User: An aromatic phenylalanine, set on a strand, marks the site on my target, the molybdopterin synthase sulfur carrier subunit from Basidiomycota.

The target is: MSRPTITVLYFASASTATGLTTETVPIPESGQTLSELATILTARHPNASNLKEILDSSQWSVDCEMIDEPEKLVLKGGEEVAVICPVSGG

The starting 76-residue minibinder is: SMERKVRSYLYRVIKILREEGFREMADEKASQWLLPELDLESLLEQVKEVEEIVKEEDKEAVRQFIRVLREAIAQQ

In silico complex, binder last:
């Protein structure tokens, strides 16, 4: 019932696609691998076209630190996760 | 570390811009500033411009970032 949560910050195209600047997202008590978060966020926003593509091409920040290897970071609850969209060069 | 301190202030200033209603600028700065490798000199020039436009209650937080950037540049 009382599951841990994280706060997701959306910027640029991710914010446009979701219509949100911030979202509170529940995660499993055992933890949530950061690299899997894109799938979870996409599932939460089925009407946000291209969200999966946007998130797959984005960089991630956790508690103000840029994360090089999101497959190795496990979220435990209380983290602030920012989706940083790359600058489009065209 | 100094890099973590700089990144913490980067994030704080981006949030300030967003909260004050500068959403497009906040999005642009997030994409330009939150990079794996920081360009401290370019950041300093841009953050000085941010200080001029933010509300008075937020200027001190931006001034603190300017001071941190100057320290970081001096330590290079």

How do they meet?

Reply: All structures and binding outcomes here are computed rather than measured. The binder's first helix lies along target Leu9, Phe11 and Glu80, while its second reaches Phe11, Ala12 and Ile84. Each variant is built on and compared with the best design so far, called the template.

User: What do I14A, R18Q and L34M do to the binder?

Reply: Together they are expected to enhance affinity, and this variant becomes the template. On the first helix, Ala14 only grazes target Phe11, where isoleucine rested. Gln18 keeps arginine's hydrogen bond to the target's Tyr10 backbone but drops the one to Thr21. On the second helix, Met34 extends beyond target Ile84 to Gln59, Cys85 and Pro86. No single replacement can take the credit.

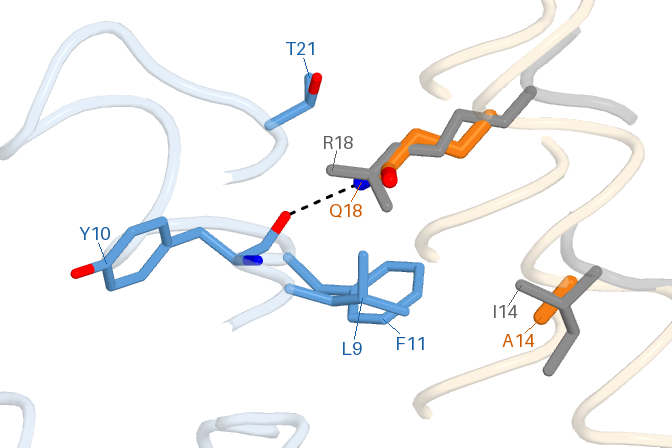
R18Q and I14A near target Tyr10, Phe11 and Thr21, with old side chains gray, new ones orange and target residues blue. Throughout, dashed lines are the polar contacts of just the one model drawn; the text follows the consensus of the predictions, so the two can differ.

User: What about R4K with M34Q?

Reply: The predicted effect is neutral, so the template stays. Lys4 loses arginine's salt bridge to target Glu65. Gln34 leaves target Gln59 but reaches Val87 and hydrogen bonds to the Cys85 backbone. Losses and gains may cancel.

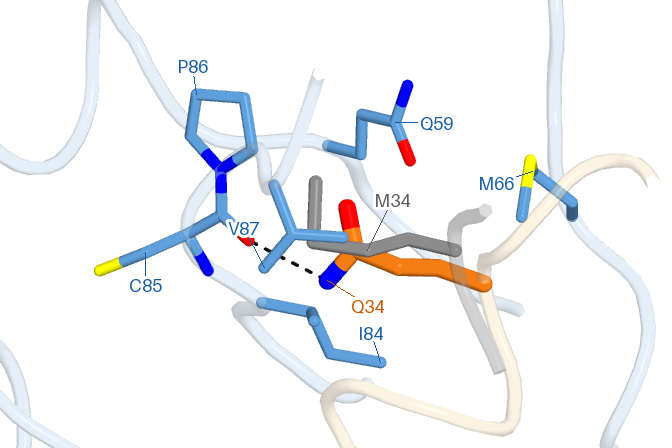
M34Q near target Gln59, Ile84, Cys85 and Val87.

User: And D27L?

Reply: It is expected to hurt. Asp27, on the second helix, hydrogen bonds to the backbone of target Ala12 in a loop. Leucine's side chain cannot do that, which may be why the variant has no reliable placement.

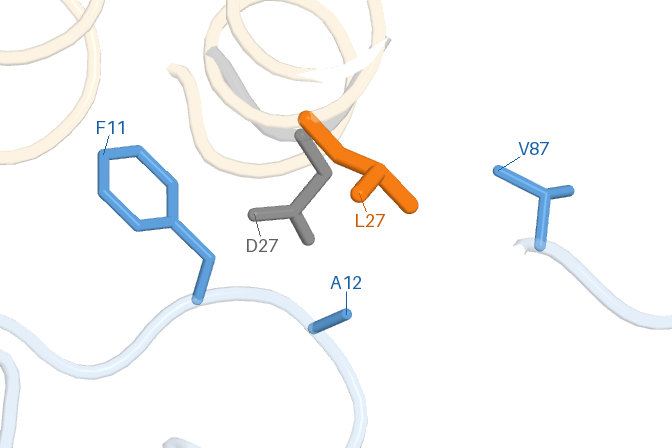
D27L near target Phe11, Ala12 and Val87.

User: How do K15R, R23S and D27N fare?

Reply: They are expected to reduce affinity. Arg15 preserves the salt bridge to target Glu80, and Asn27 the bond to Ala12. Ser23, however, loses arginine's hydrogen bonds to target Ser15 and Thr16, and binder Arg4 loses its salt bridge. Those losses could contribute, but none is isolated.

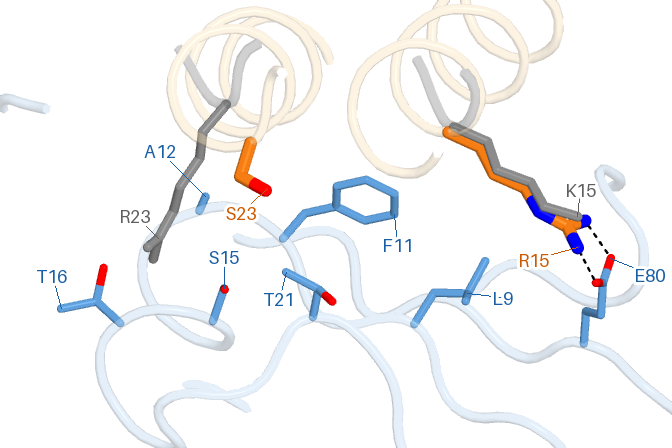
K15R and R23S near target Ser15, Thr16 and Glu80.

User: What happens with Y11V and A30I?

Reply: Predicted affinity is about unchanged, and the template stands. Val11 still meets target Cys64 but gives up tyrosine's contact with Ala82 and hydrogen bond to Glu80. Ile30 touches target Ile84 as well as Phe11, so added hydrophobic contact may compensate.

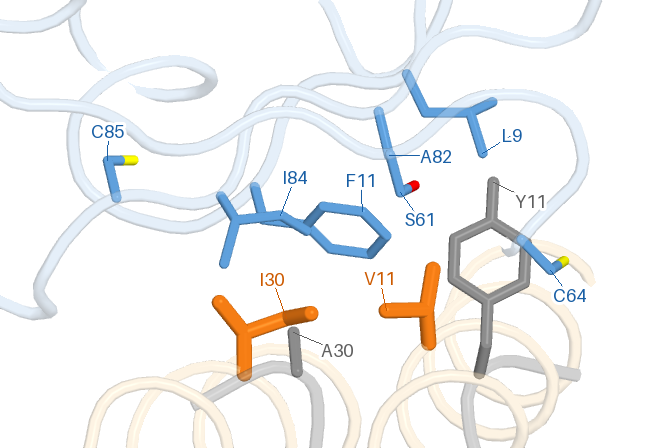
Y11V and A30I near target Phe11, Cys64, Ala82 and Ile84.

User: And Q18L, D27F and W33D together?

Reply: The predicted effect is strongly negative, with no dependable binding geometry. Leu18 and Phe27 lack the polar groups that bond to the target backbone. Asp33 puts a charge where tryptophan lay against target Ser61, Glu65, Met66 and Ile84.

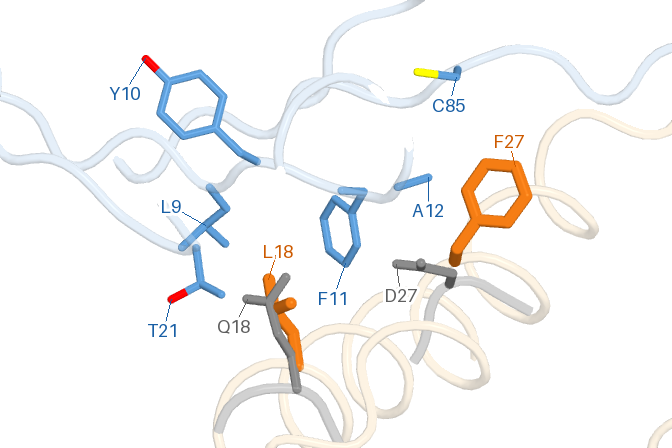
Q18L and D27F near target Tyr10, Phe11 and Ala12.

User: What does A30K do alone?

Reply: It is expected to reduce affinity sharply. Binder Ala30 sits against the ring of target Phe11. A long, charged lysine probably fits poorly in that nonpolar spot, and the binder's position becomes uncertain.

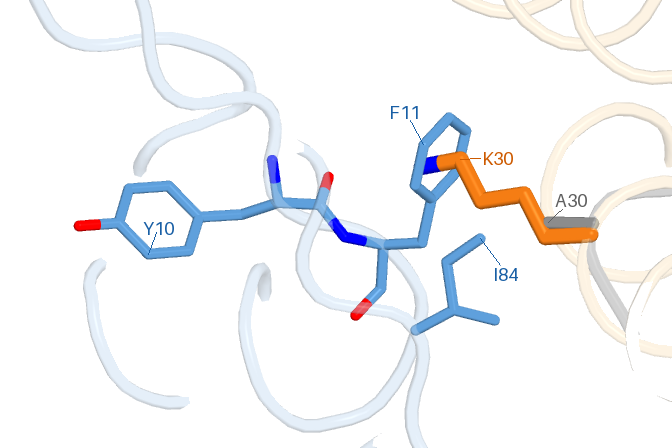
A30K, laid onto the earlier design's pose, near target Tyr10, Phe11 and Ile84.

User: And Q18V?

Reply: This is expected to hurt, and no clear binding mode emerges. Gln18 lies against target Phe11 and Thr21 while bonding to the Tyr10 backbone. Valine is shorter and has no amide, so the missing hydrogen bond is a plausible cause.

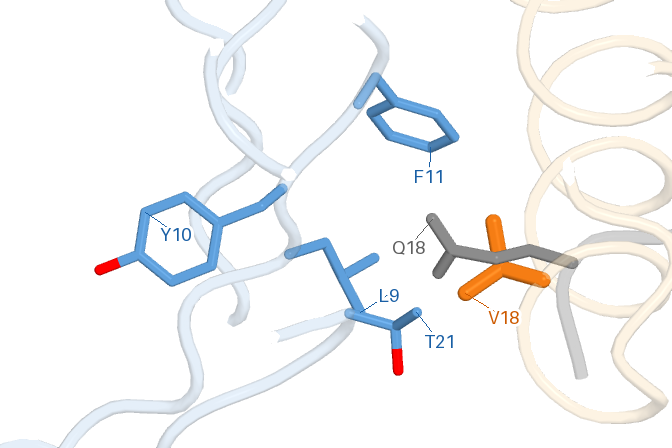
Q18V near target Tyr10, Phe11 and Thr21.

User: How about S8Y, Y11N and Q18Y?

Reply: They are expected to hurt badly, leaving the complex poorly defined. Ser8 has no stable target contact to lose, but Asn11 removes the ring lying against target Cys64 and Ala82, and Tyr18 trades the backbone-binding amide for bulk. Their effects cannot be separated.

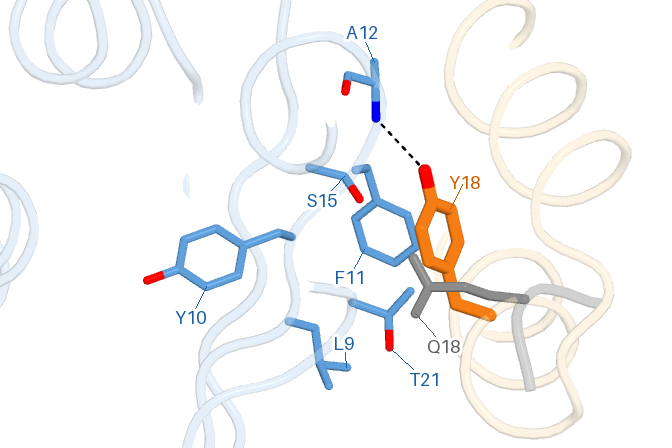
Q18Y near target Tyr10, Phe11 and Thr21.

User: What follows from K15M?

Reply: The predicted effect is large and negative. Binder Lys15 rests against target Leu9 and forms a salt bridge with Glu80. Methionine offers similar length without the charge, and the variant finds no convincing fit, suggesting that the charge matters.

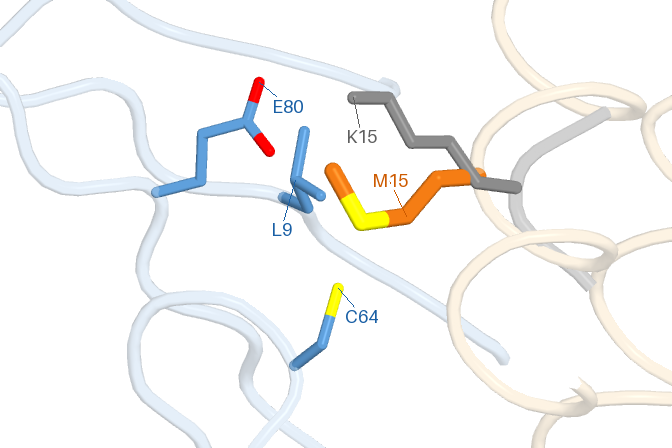
K15M near target Leu9, Cys64 and Glu80.

User: What about Q18I, R23L and A30L?

Reply: This set is expected to reduce affinity greatly, and its placement is unreliable. Ile18 and Leu23 cannot make their predecessors' hydrogen bonds to target Tyr10, Ser15 and Thr16. Leu30 adds bulk beside target Phe11, though the earlier Ile30 variant suggests bulk there can be tolerated.

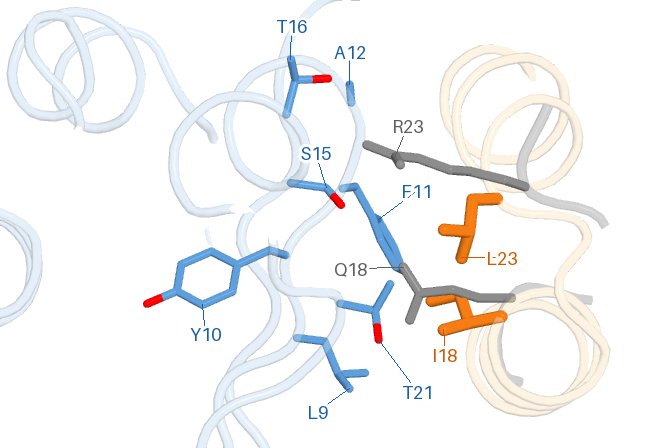
Q18I and R23L near target Tyr10, Ser15 and Thr16.

User: And K15N with D27I?

Reply: The pair is expected to hurt severely, with no trustworthy arrangement on the target. It removes both the charge that pairs with target Glu80 and the group that bonds to Ala12, in line with the single replacements at these positions.

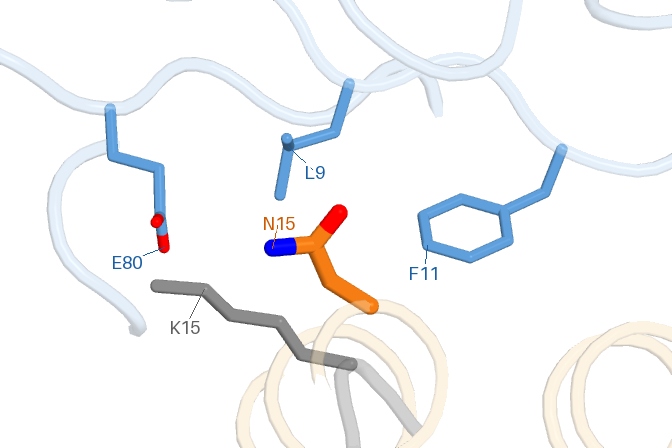
K15N near target Leu9, Phe11 and Glu80.

User: What about R4K with W33L?

Reply: The pair is expected to enhance affinity greatly, and it becomes the template. Lys4 only brushes target Glu65, without the salt bridge. Leu33 keeps tryptophan's contacts with hydrophobic target Met66 and Ile84 and sheds those with polar Ser61 and Glu65. Leucine may suit that patch better, especially as R4K also appears in a neutral variant, but neither replacement is tested alone.

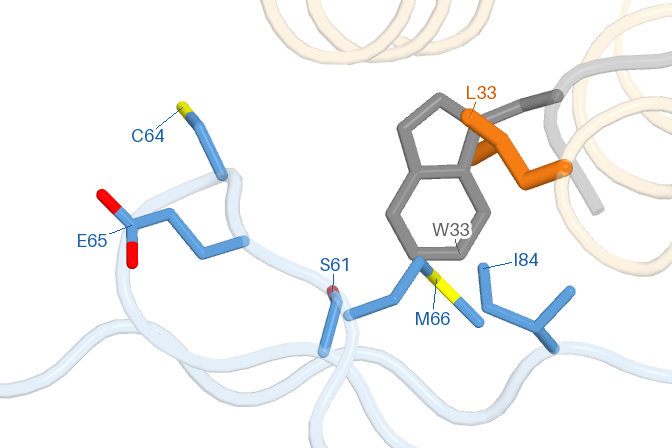
W33L near target Ser61, Glu65, Met66 and Ile84.

User: How does K15A fare?

Reply: The predicted effect is strongly negative. Ala15 loses the salt bridge to target Glu80 and scarcely reaches Leu9. New contacts elsewhere, including a bond from binder Gln18 to the target's Thr21 backbone, evidently do not make up for it.

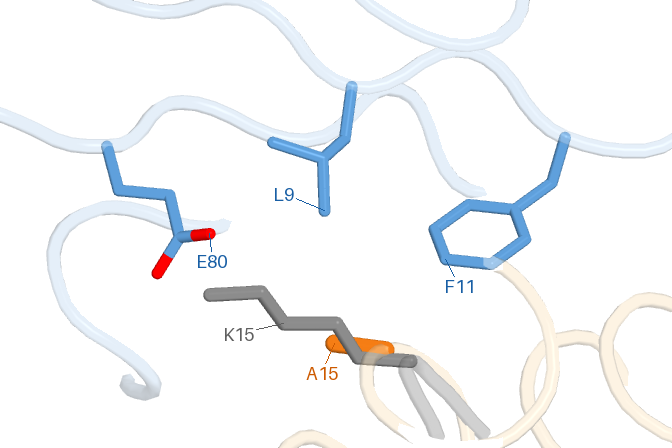
K15A near target Leu9, Phe11 and Glu80.

User: And K4Y, S8Y and A30V?

Reply: They are expected to hurt considerably. Tyr4 hydrogen bonds to target Glu65, Tyr8 settles against Cys64, and Val30 adds contact with Ile84, while binder Tyr11 stops leaning on target Glu80. These are mostly gains, so the contacts do not explain the result.

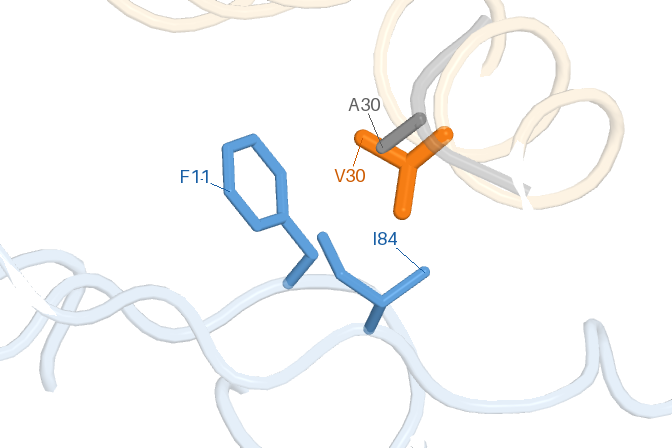
A30V near target Phe11 and Ile84.

User: What does M34L do?

Reply: It is expected to help, and this variant becomes the template. The restored leucine meets the same target residues as methionine: Gln59, Ile84, Cys85 and Pro86. The contacts therefore give no reason, though a less flexible side chain may cost less to hold in place.

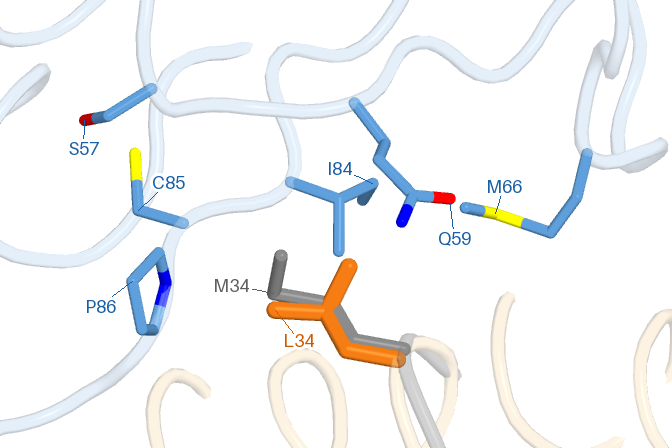
M34L near target Gln59, Ile84, Cys85 and Pro86.

User: How about R23N, D27F and L33W?

Reply: They are expected to reduce affinity steeply, and the binder has no settled position. Arg23 only skims target Ser15 in this template. Likelier causes are Phe27 removing the bond to target Ala12 and bulky tryptophan returning beside Met66 and Ile84.

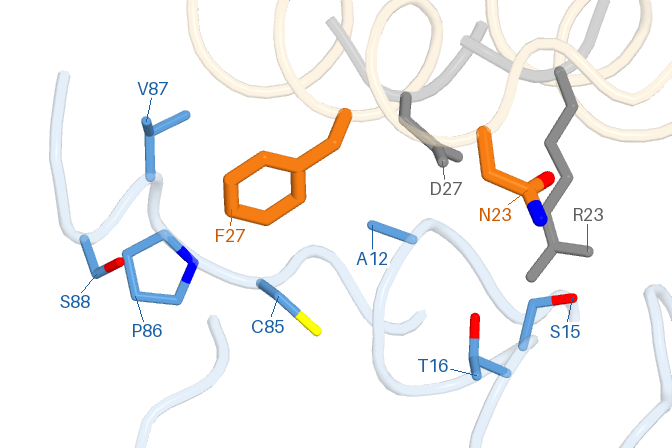
D27F and R23N near target Ala12, Ser15 and Thr16.

User: And R12M with L33K?

Reply: The predicted effect is heavily negative, with an uncertain binding mode. Binder Arg12 hardly reaches target Cys64, whereas Leu33 sits against Met66 and Ile84. A charge on that hydrophobic patch is the more probable cause, though it is not isolated.

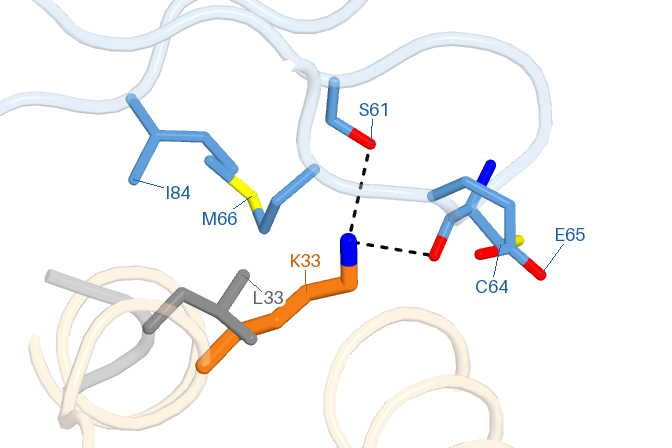
L33K near target Met66 and Ile84.

User: What happens with R12K, A14F and L34K?

Reply: They are expected to hurt greatly, and no credible complex results. Lys12 conserves a charge, but Phe14 may crowd target Phe11, against which alanine now rests, and Lys34 brings a charge to target Ile84 and Pro86.

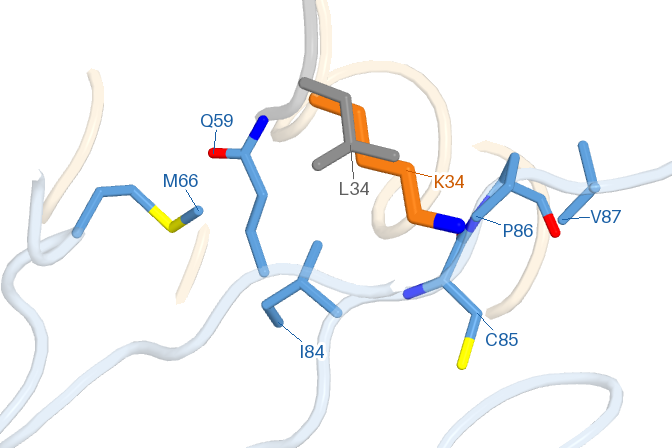
L34K, laid onto the earlier design's pose, near target Gln59, Ile84 and Pro86.

User: Which design ranks best overall?

Reply: The template carrying M34L does, with predicted affinity far above the start. Its net replacements are R4K, I14A, R18Q and W33L.

Its sequence is: SMEKKVRSYLYRVAKILQEEGFREMADEKASQLLLPELDLESLLEQVKEVEEIVKEEDKEAVRQFIRVLREAIAQQ

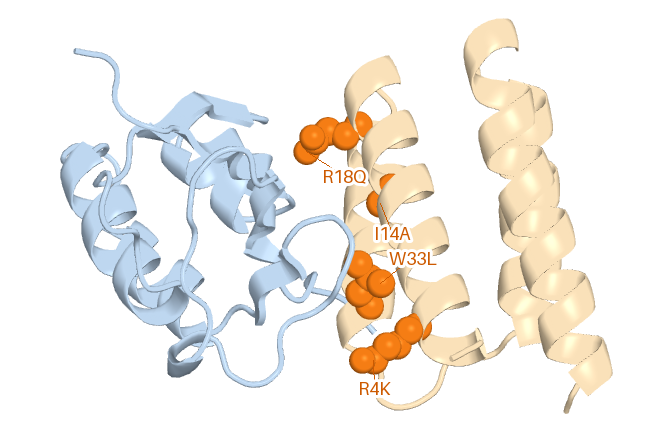
The whole final complex, with the target pale blue, the binder pale orange and side chains that differ from the start as orange spheres.

User: What does this target want from a binder?

Reply: The predictions favor hydrophobic contact held between polar anchors. Binder Lys15 supplies a positive charge for target Glu80, while Gln18 and Asp27 hydrogen bond to the target backbone at Tyr10 and Ala12. A nonpolar replacement at any of these anchors is expected to reduce affinity.

Small Ala14 and Ala30 on the binder flank target Phe11, and binder Leu33 and Leu34 cover the target patch around Met66, Ile84 and Pro86. Binder Tyr11 meets target Cys64, Glu80 and Ala82, although valine is tolerated there alongside Ile30. The predictions disfavor lysine at position 30 and, on the weaker evidence of combined replacements, charges at 33 or 34 and large aromatic rings at 14 or 33.